# Tuning a helical minibinder against an HdeA/HdeB family protein

Target, an HdeA/HdeB family protein: MKQLVLTAAIVLATSTTLMAQGRPDSLMMTCAQAAGLVRSSGAAVVGTGPRLYDRYVSTKAYCTPMQYIDPAWVATRDVQACNIGYLCKEQTLEFNR

Starting minibinder, 82 residues: NAAIKIEIAIIMYLIKQLVRQPDKKLRKISYKIIKFRIKLTIRIVKRLIRSADSESREELKTLLKELKNQLAVLEDFMRDNN

The site is built largely from the target's strands and a neighbouring loop. Helix 1 of the binder sets M12 and I15 against target W73, pairs K16 with target D70, and rests V19 on target I69, P71 and Y86. Helix 3 runs from the target loop at V79 to A81, past target C31 and N83, and on to target Y86.

All structures and effects on binding described here are a prediction model's estimates, not measured results.

## E66D

E66D probably impairs binding severely. In the starting design, binder E66 on helix 3 lies against target V79 and A81 and hydrogen-bonds to the backbone of target Q80 and A81. With aspartate, the binder can no longer be placed reliably. The charge is the same and the side chain one methylene shorter, which suggests that reach matters here. The starting design remains the current lead.

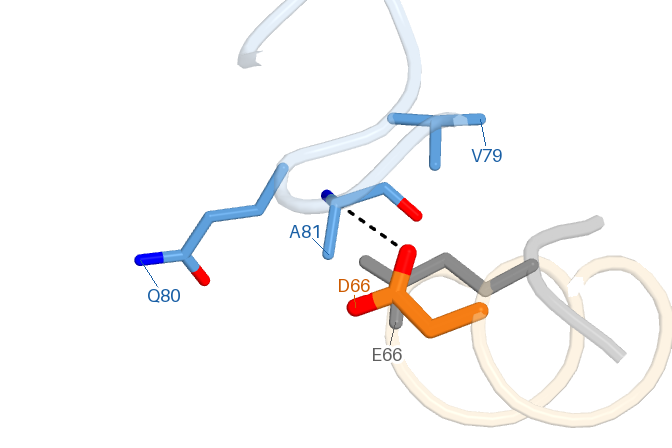
E66D beside target V79, Q80 and A81, with the old side chain in gray, the new one in orange and the target's residues in blue. Each close-up shows one of several predicted models, with close polar atoms joined by dashes; only those that persist from model to model count as bonds in the text.

## V19L

The V19L mutant is predicted to bind more loosely than the current lead. Binder V19 on helix 1 meets target I69, P71 and Y86. Leucine keeps P71 and Y86 but loses I69, and binder F77 also comes away from target Y86. The larger side chain may be holding the surfaces apart, even though it is hydrophobic too.

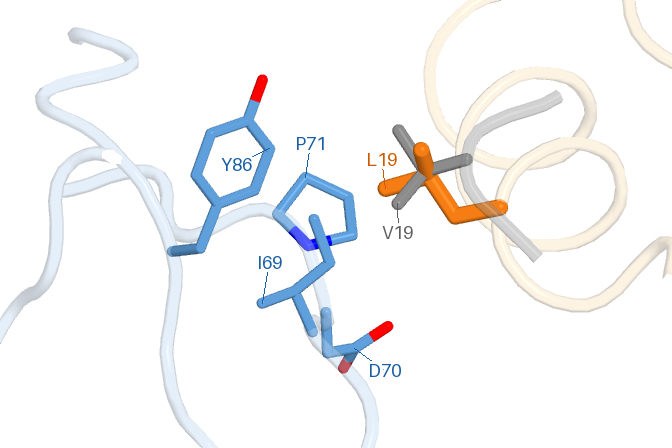
V19L with target I69, D70, P71 and Y86.

## D80L

For the D80L mutant, predicted affinity stays about level with the current lead. Binder D80, near the end of helix 3, only grazes target T59. Leucine makes fuller contact there, while binder N69 loses touch with target C82. Extra packing at this edge seems to buy little, and the change is not kept.

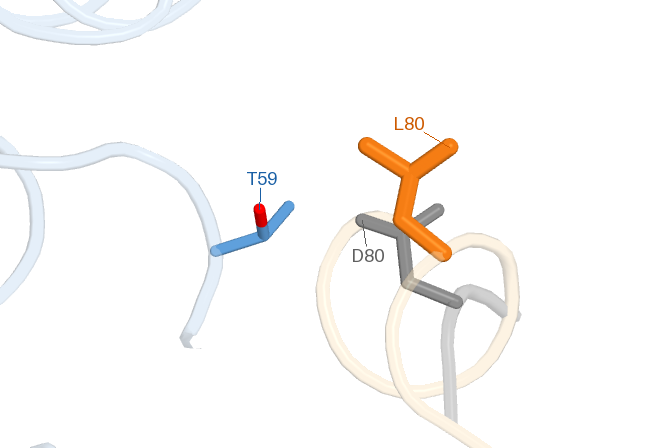
D80L next to target T59.

## K65A

Think of K65A as a downgrade to predicted binding. Binder K65 on helix 3 leans on target V79, whereas alanine scarcely reaches target D78 and V79. Binder E66 also loses its hydrogen bond to the target Q80 backbone, and binder N69 its contact with target C82. Much of a lysine is hydrocarbon, and that stem presumably helps seat the helix on the loop.

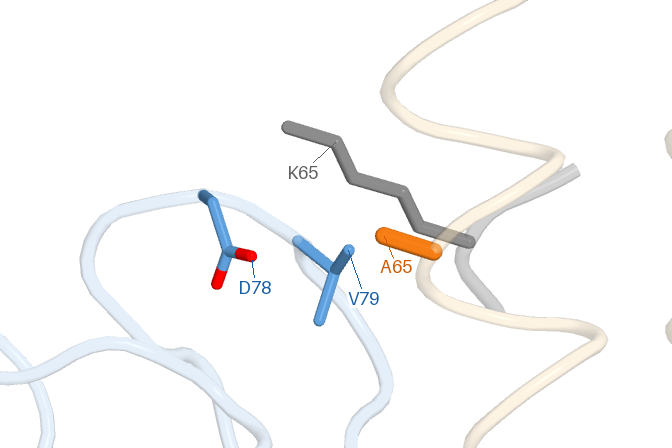
K65A with target D78 and V79.

## V19I

V19I is expected to impair binding greatly. Where binder V19 fits among target I69, P71 and Y86, isoleucine leaves no dependable model of the complex. It keeps valine's beta branch and adds just one carbon. Since leucine also does worse, the likeliest reading is that this patch has little room beyond a valine.

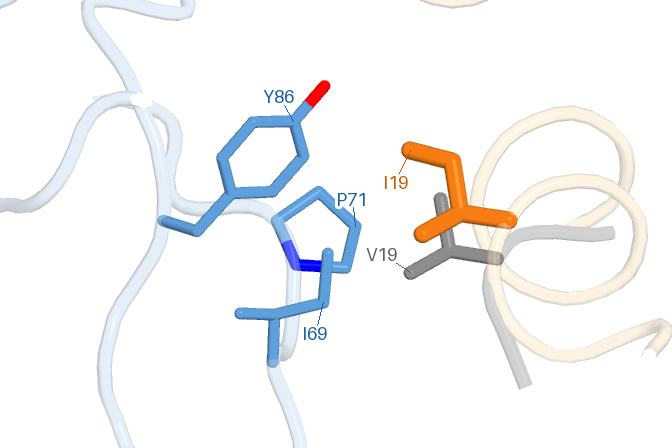
V19I with target I69, P71 and Y86.

## N69F

The N69F mutant is modelled as a far looser binder than the current lead. Binder N69 on helix 3 nestles against target C31, C82 and N83 and hydrogen-bonds to the N83 backbone. The mutant finds no convincing position on the target. A phenyl ring cannot make that bond and needs much more space, and either could be responsible.

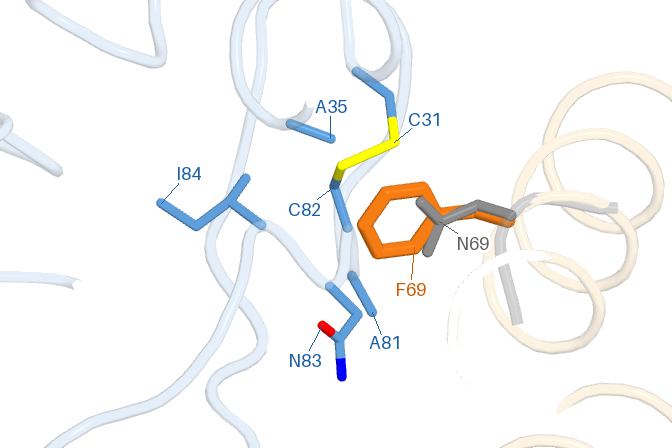
N69F laid onto the earlier design's pose, near target C31, A35, C82 and N83.

## V73E

For the V73E mutant, computed affinity falls steeply. Binder V73, a turn further along helix 3, sits against target N83, and with glutamate the docking becomes uncertain. A longer side chain carrying a carboxylate into a close contact would have to shed water without an obvious positive partner, which plausibly explains the loss.

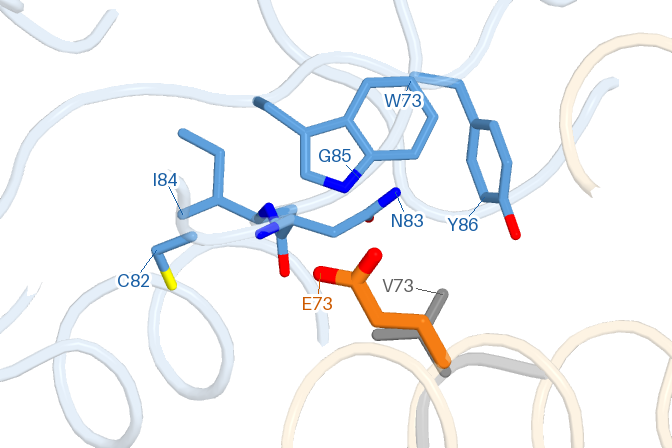
V73E laid onto the earlier design's pose, near target W73, N83, G85 and Y86.

## N69M

Think of N69M as a major downgrade to expected binding. Methionine is more flexible than phenylalanine, yet it too leaves the binder without a trustworthy placement. Both replacements are larger than binder N69, and both lack the amide that bonds to the target N83 backbone. Together they suggest that this spot needs a compact polar group.

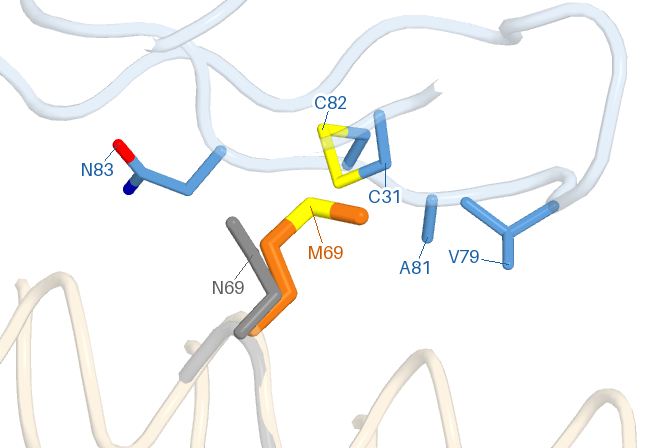
N69M laid onto the earlier design's pose, near target C31, A81, C82 and N83.

## E66M

E66M is predicted to improve binding and becomes the current lead. Binder M66 keeps the contacts with target V79 and A81 but gives up glutamate's hydrogen bonds to the loop backbone. Elsewhere, binder Q70 now touches and hydrogen-bonds to target N83, while binder T62 eases off target V79 and binder N69 off target C82.

Those loop hydrogen bonds are apparently dispensable. Taken with E66D, this suggests that the position rewards a long, flexible side chain, and that a nonpolar one better suits the target's valine and alanine.

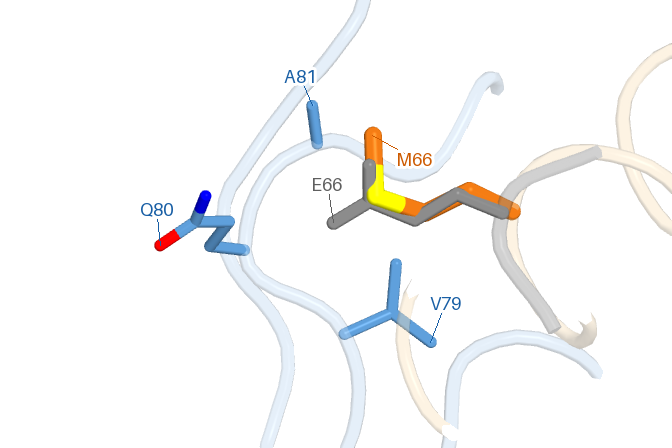
E66M beside target V79, Q80 and A81.

## T62P

The T62P mutant is expected to bind less tightly than the current lead. Binder T62 now only brushes target D78 and V79, and proline does the same, so the contacts do not explain the drop. Proline lacks a backbone NH and may disturb helix 3 just ahead of the residues that meet the loop.

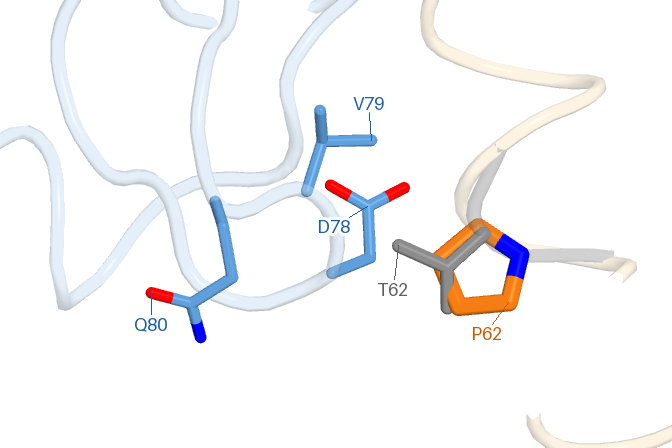
T62P with target D78, V79 and Q80.

## K65L

For the K65L mutant, predicted affinity rises, and the current lead becomes E66M+K65L. In the E66M background, binder K65 forms a salt bridge with target D78 as well as touching target V79. Leucine trades that bridge for packing against both residues, while binder Q70 loses its packing with target W73.

An exposed salt bridge is often worth little, because water competes for both charges. As K65A also suggests, aliphatic surface appears to be what counts here.

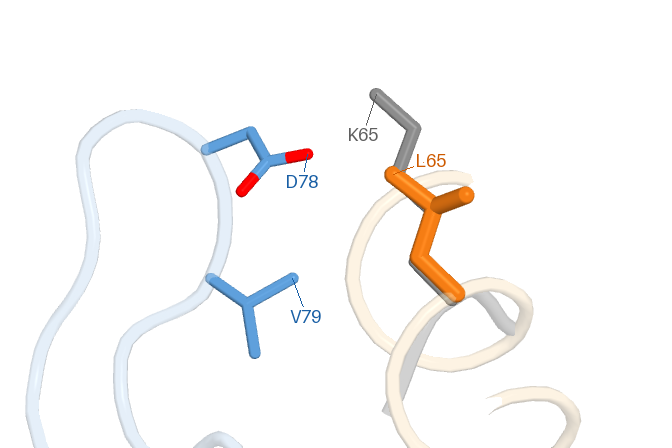
K65L with target D78 and V79.

## L65Y

Think of L65Y as a large downgrade to modelled binding. Binder L65 lies against target D78 and V79, but with tyrosine no well-defined complex emerges. The position seems to have a size window: alanine offers too little, lysine and leucine fit, and a rigid aromatic ring is probably too bulky.

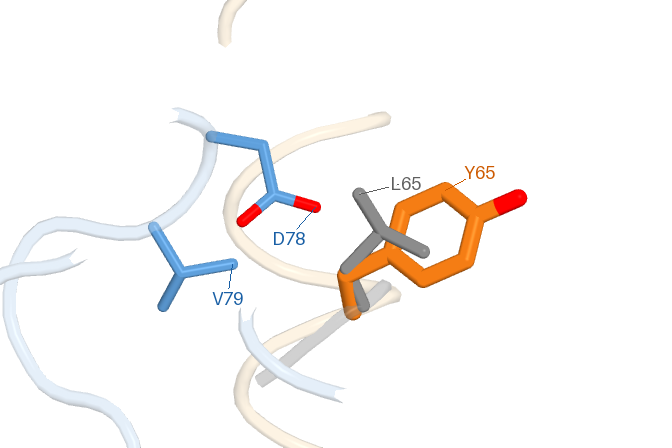
L65Y laid onto the earlier design's pose, beside target D78 and V79.

## D76E

D76E is predicted to weaken binding drastically. In the current lead, binder D76 on helix 3 rests against target R39, a helix residue, and forms a salt bridge with it. Glutamate preserves the charge, yet the binding mode is no longer clear. The extra methylene may misplace the carboxylate, though without a reliable structure that remains a guess.

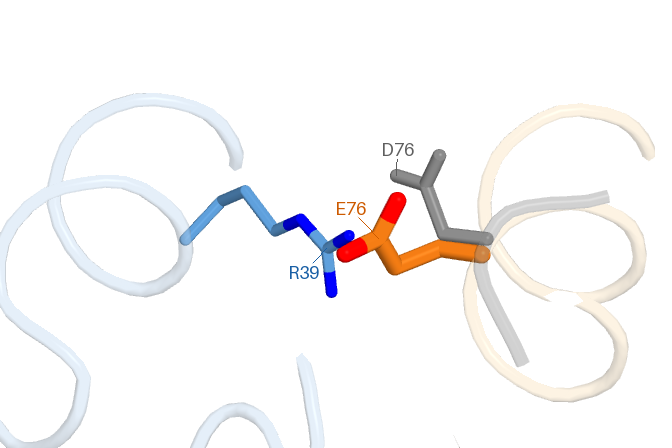
D76E laid onto the earlier design's pose, beside target R39.

## I15L

The I15L mutant is computed to bind much more loosely than the current lead. Binder I15 on helix 1 at this stage only skims target P71 and W73, and leucine actually makes fuller contact with W73. But binder Q70 loses its hydrogen bonds to target W73 and N83, along with its packing against N83. A local gain on helix 1 seems to come at a greater cost to helix 3, which shares the same tryptophan.

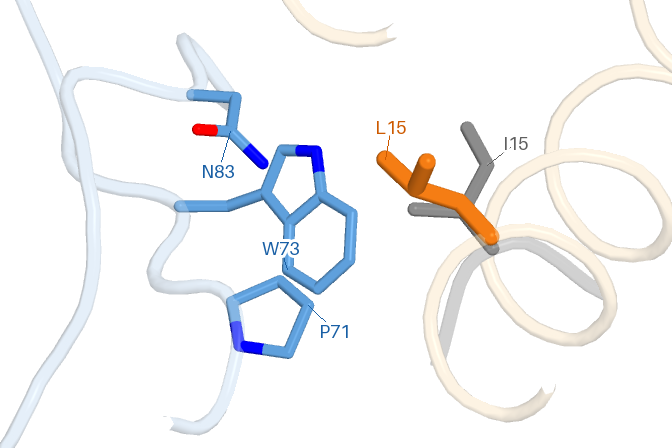
I15L with target P71, W73 and N83.

## M66F

For the M66F mutant, expected affinity drops sharply. Binder M66 lies along target V79 and A81, while the phenylalanine version cannot be docked with any certainty. Hydrophobicity alone is evidently not enough. Methionine and glutamate can presumably bend to follow the loop in a way that a broad, flat ring cannot.

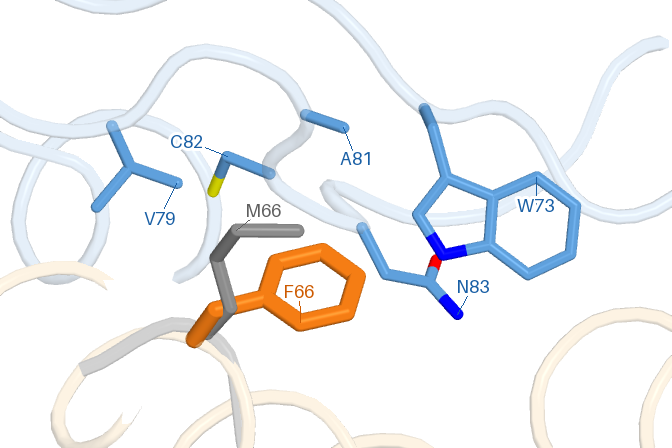
M66F laid onto the earlier design's pose, near target W73, V79, A81 and N83.

## M12E

Think of M12E as a severe downgrade to predicted binding. Binder M12 on helix 1 lies against the indole of target W73, a favourable setting for a polarizable thioether. With glutamate, the binder has no settled orientation. Its length is similar, so the likely problem is a charge where nonpolar contact is needed.

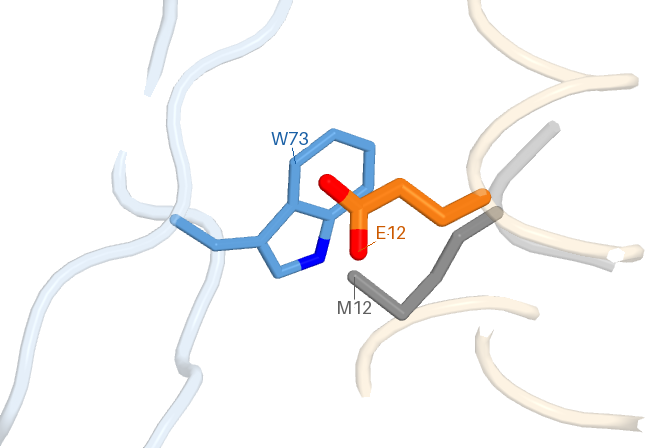
M12E next to target W73.

## Q70Y

Q70Y is predicted to improve binding and joins E66M+K65L in the current lead. Binder Q70 on helix 3 hydrogen-bonds to target W73 and N83 and touches N83. Tyrosine gives up those bonds, presses against both residues, and hydrogen-bonds to the backbone of target A81. Binder I15 also regains close contact with target W73.

This position seems to have room for a ring, and tyrosine supplies both a broad packing surface and a hydroxyl to anchor it.

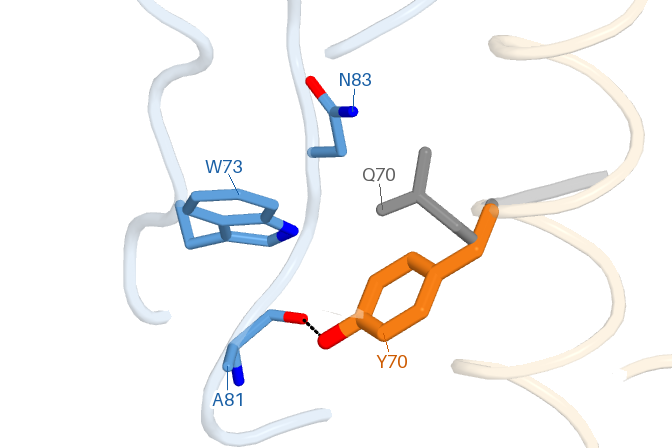
Q70Y with target W73, A81 and N83.

## M12V

The M12V mutant is predicted to bind far more weakly than the current lead and is not kept. Binder M12 still lies against target W73, and replacing it with valine leaves no credible bound arrangement. Valine is nonpolar but short, and its beta branch is less comfortable in a helix. With M12E, this suggests that the position needs both reach and nonpolar character.

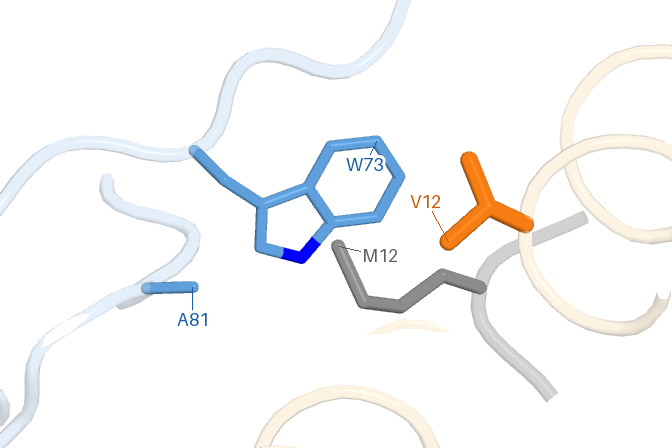
M12V with target W73 and A81.

## The final design: K65L+E66M+Q70Y

The best design overall is K65L+E66M+Q70Y. It is predicted to bind far better than the starting design, and its interface is modelled with confidence.

Final sequence: NAAIKIEIAIIMYLIKQLVRQPDKKLRKISYKIIKFRIKLTIRIVKRLIRSADSESREELKTLLLMLKNYLAVLEDFMRDNN

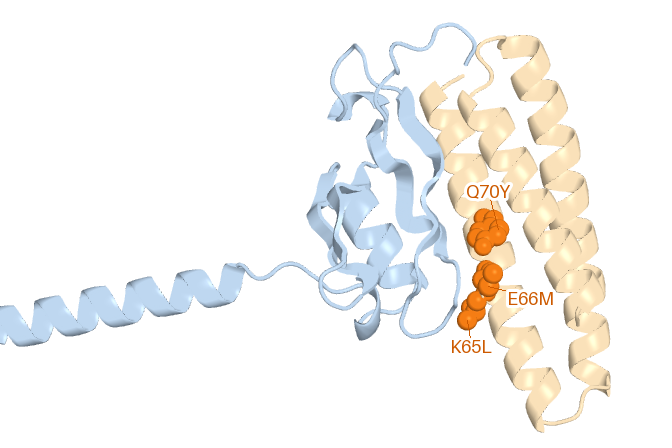
The whole final complex, with the target in pale blue, the binder in pale orange and the side chains that differ from the start as orange spheres.

## What this target wants from a binder

At the target loop from D78 to A81, the predictions favor medium-sized, nonpolar side chains: leucine at binder position 65 and methionine at 66. Each beats a charged residue despite giving up polar interactions. Shortening to alanine at 65 or aspartate at 66 is disfavored, as are the aromatics tried at both. The place for a ring is binder position 70, where tyrosine meets target W73 and N83 and bonds to the target A81 backbone.

Elsewhere on helix 3, they favor short side chains with specific roles: binder N69 bonding to the target N83 backbone, binder V73 against that same residue, and binder D76 paired with target R39. Larger nonpolar residues at 69 and glutamate at 73 or 76 all carry heavy predicted costs. Binder D80 also pairs with target R39 in the final model, though it tolerates leucine in the starting design.

On helix 1, they favor keeping binder M12 and I15 against target W73, and binder V19 against target I69, P71 and Y86. Binder K16 and F77 also contact target D70 and Y86 respectively, but no mutant tests them.

Finally, the predictions argue against proline at binder position 62, against an acid at 12, and against assuming that a conservative swap is safe. E66D, D76E, V19I and I15L each add, remove or move a single carbon, and each is predicted to weaken binding greatly.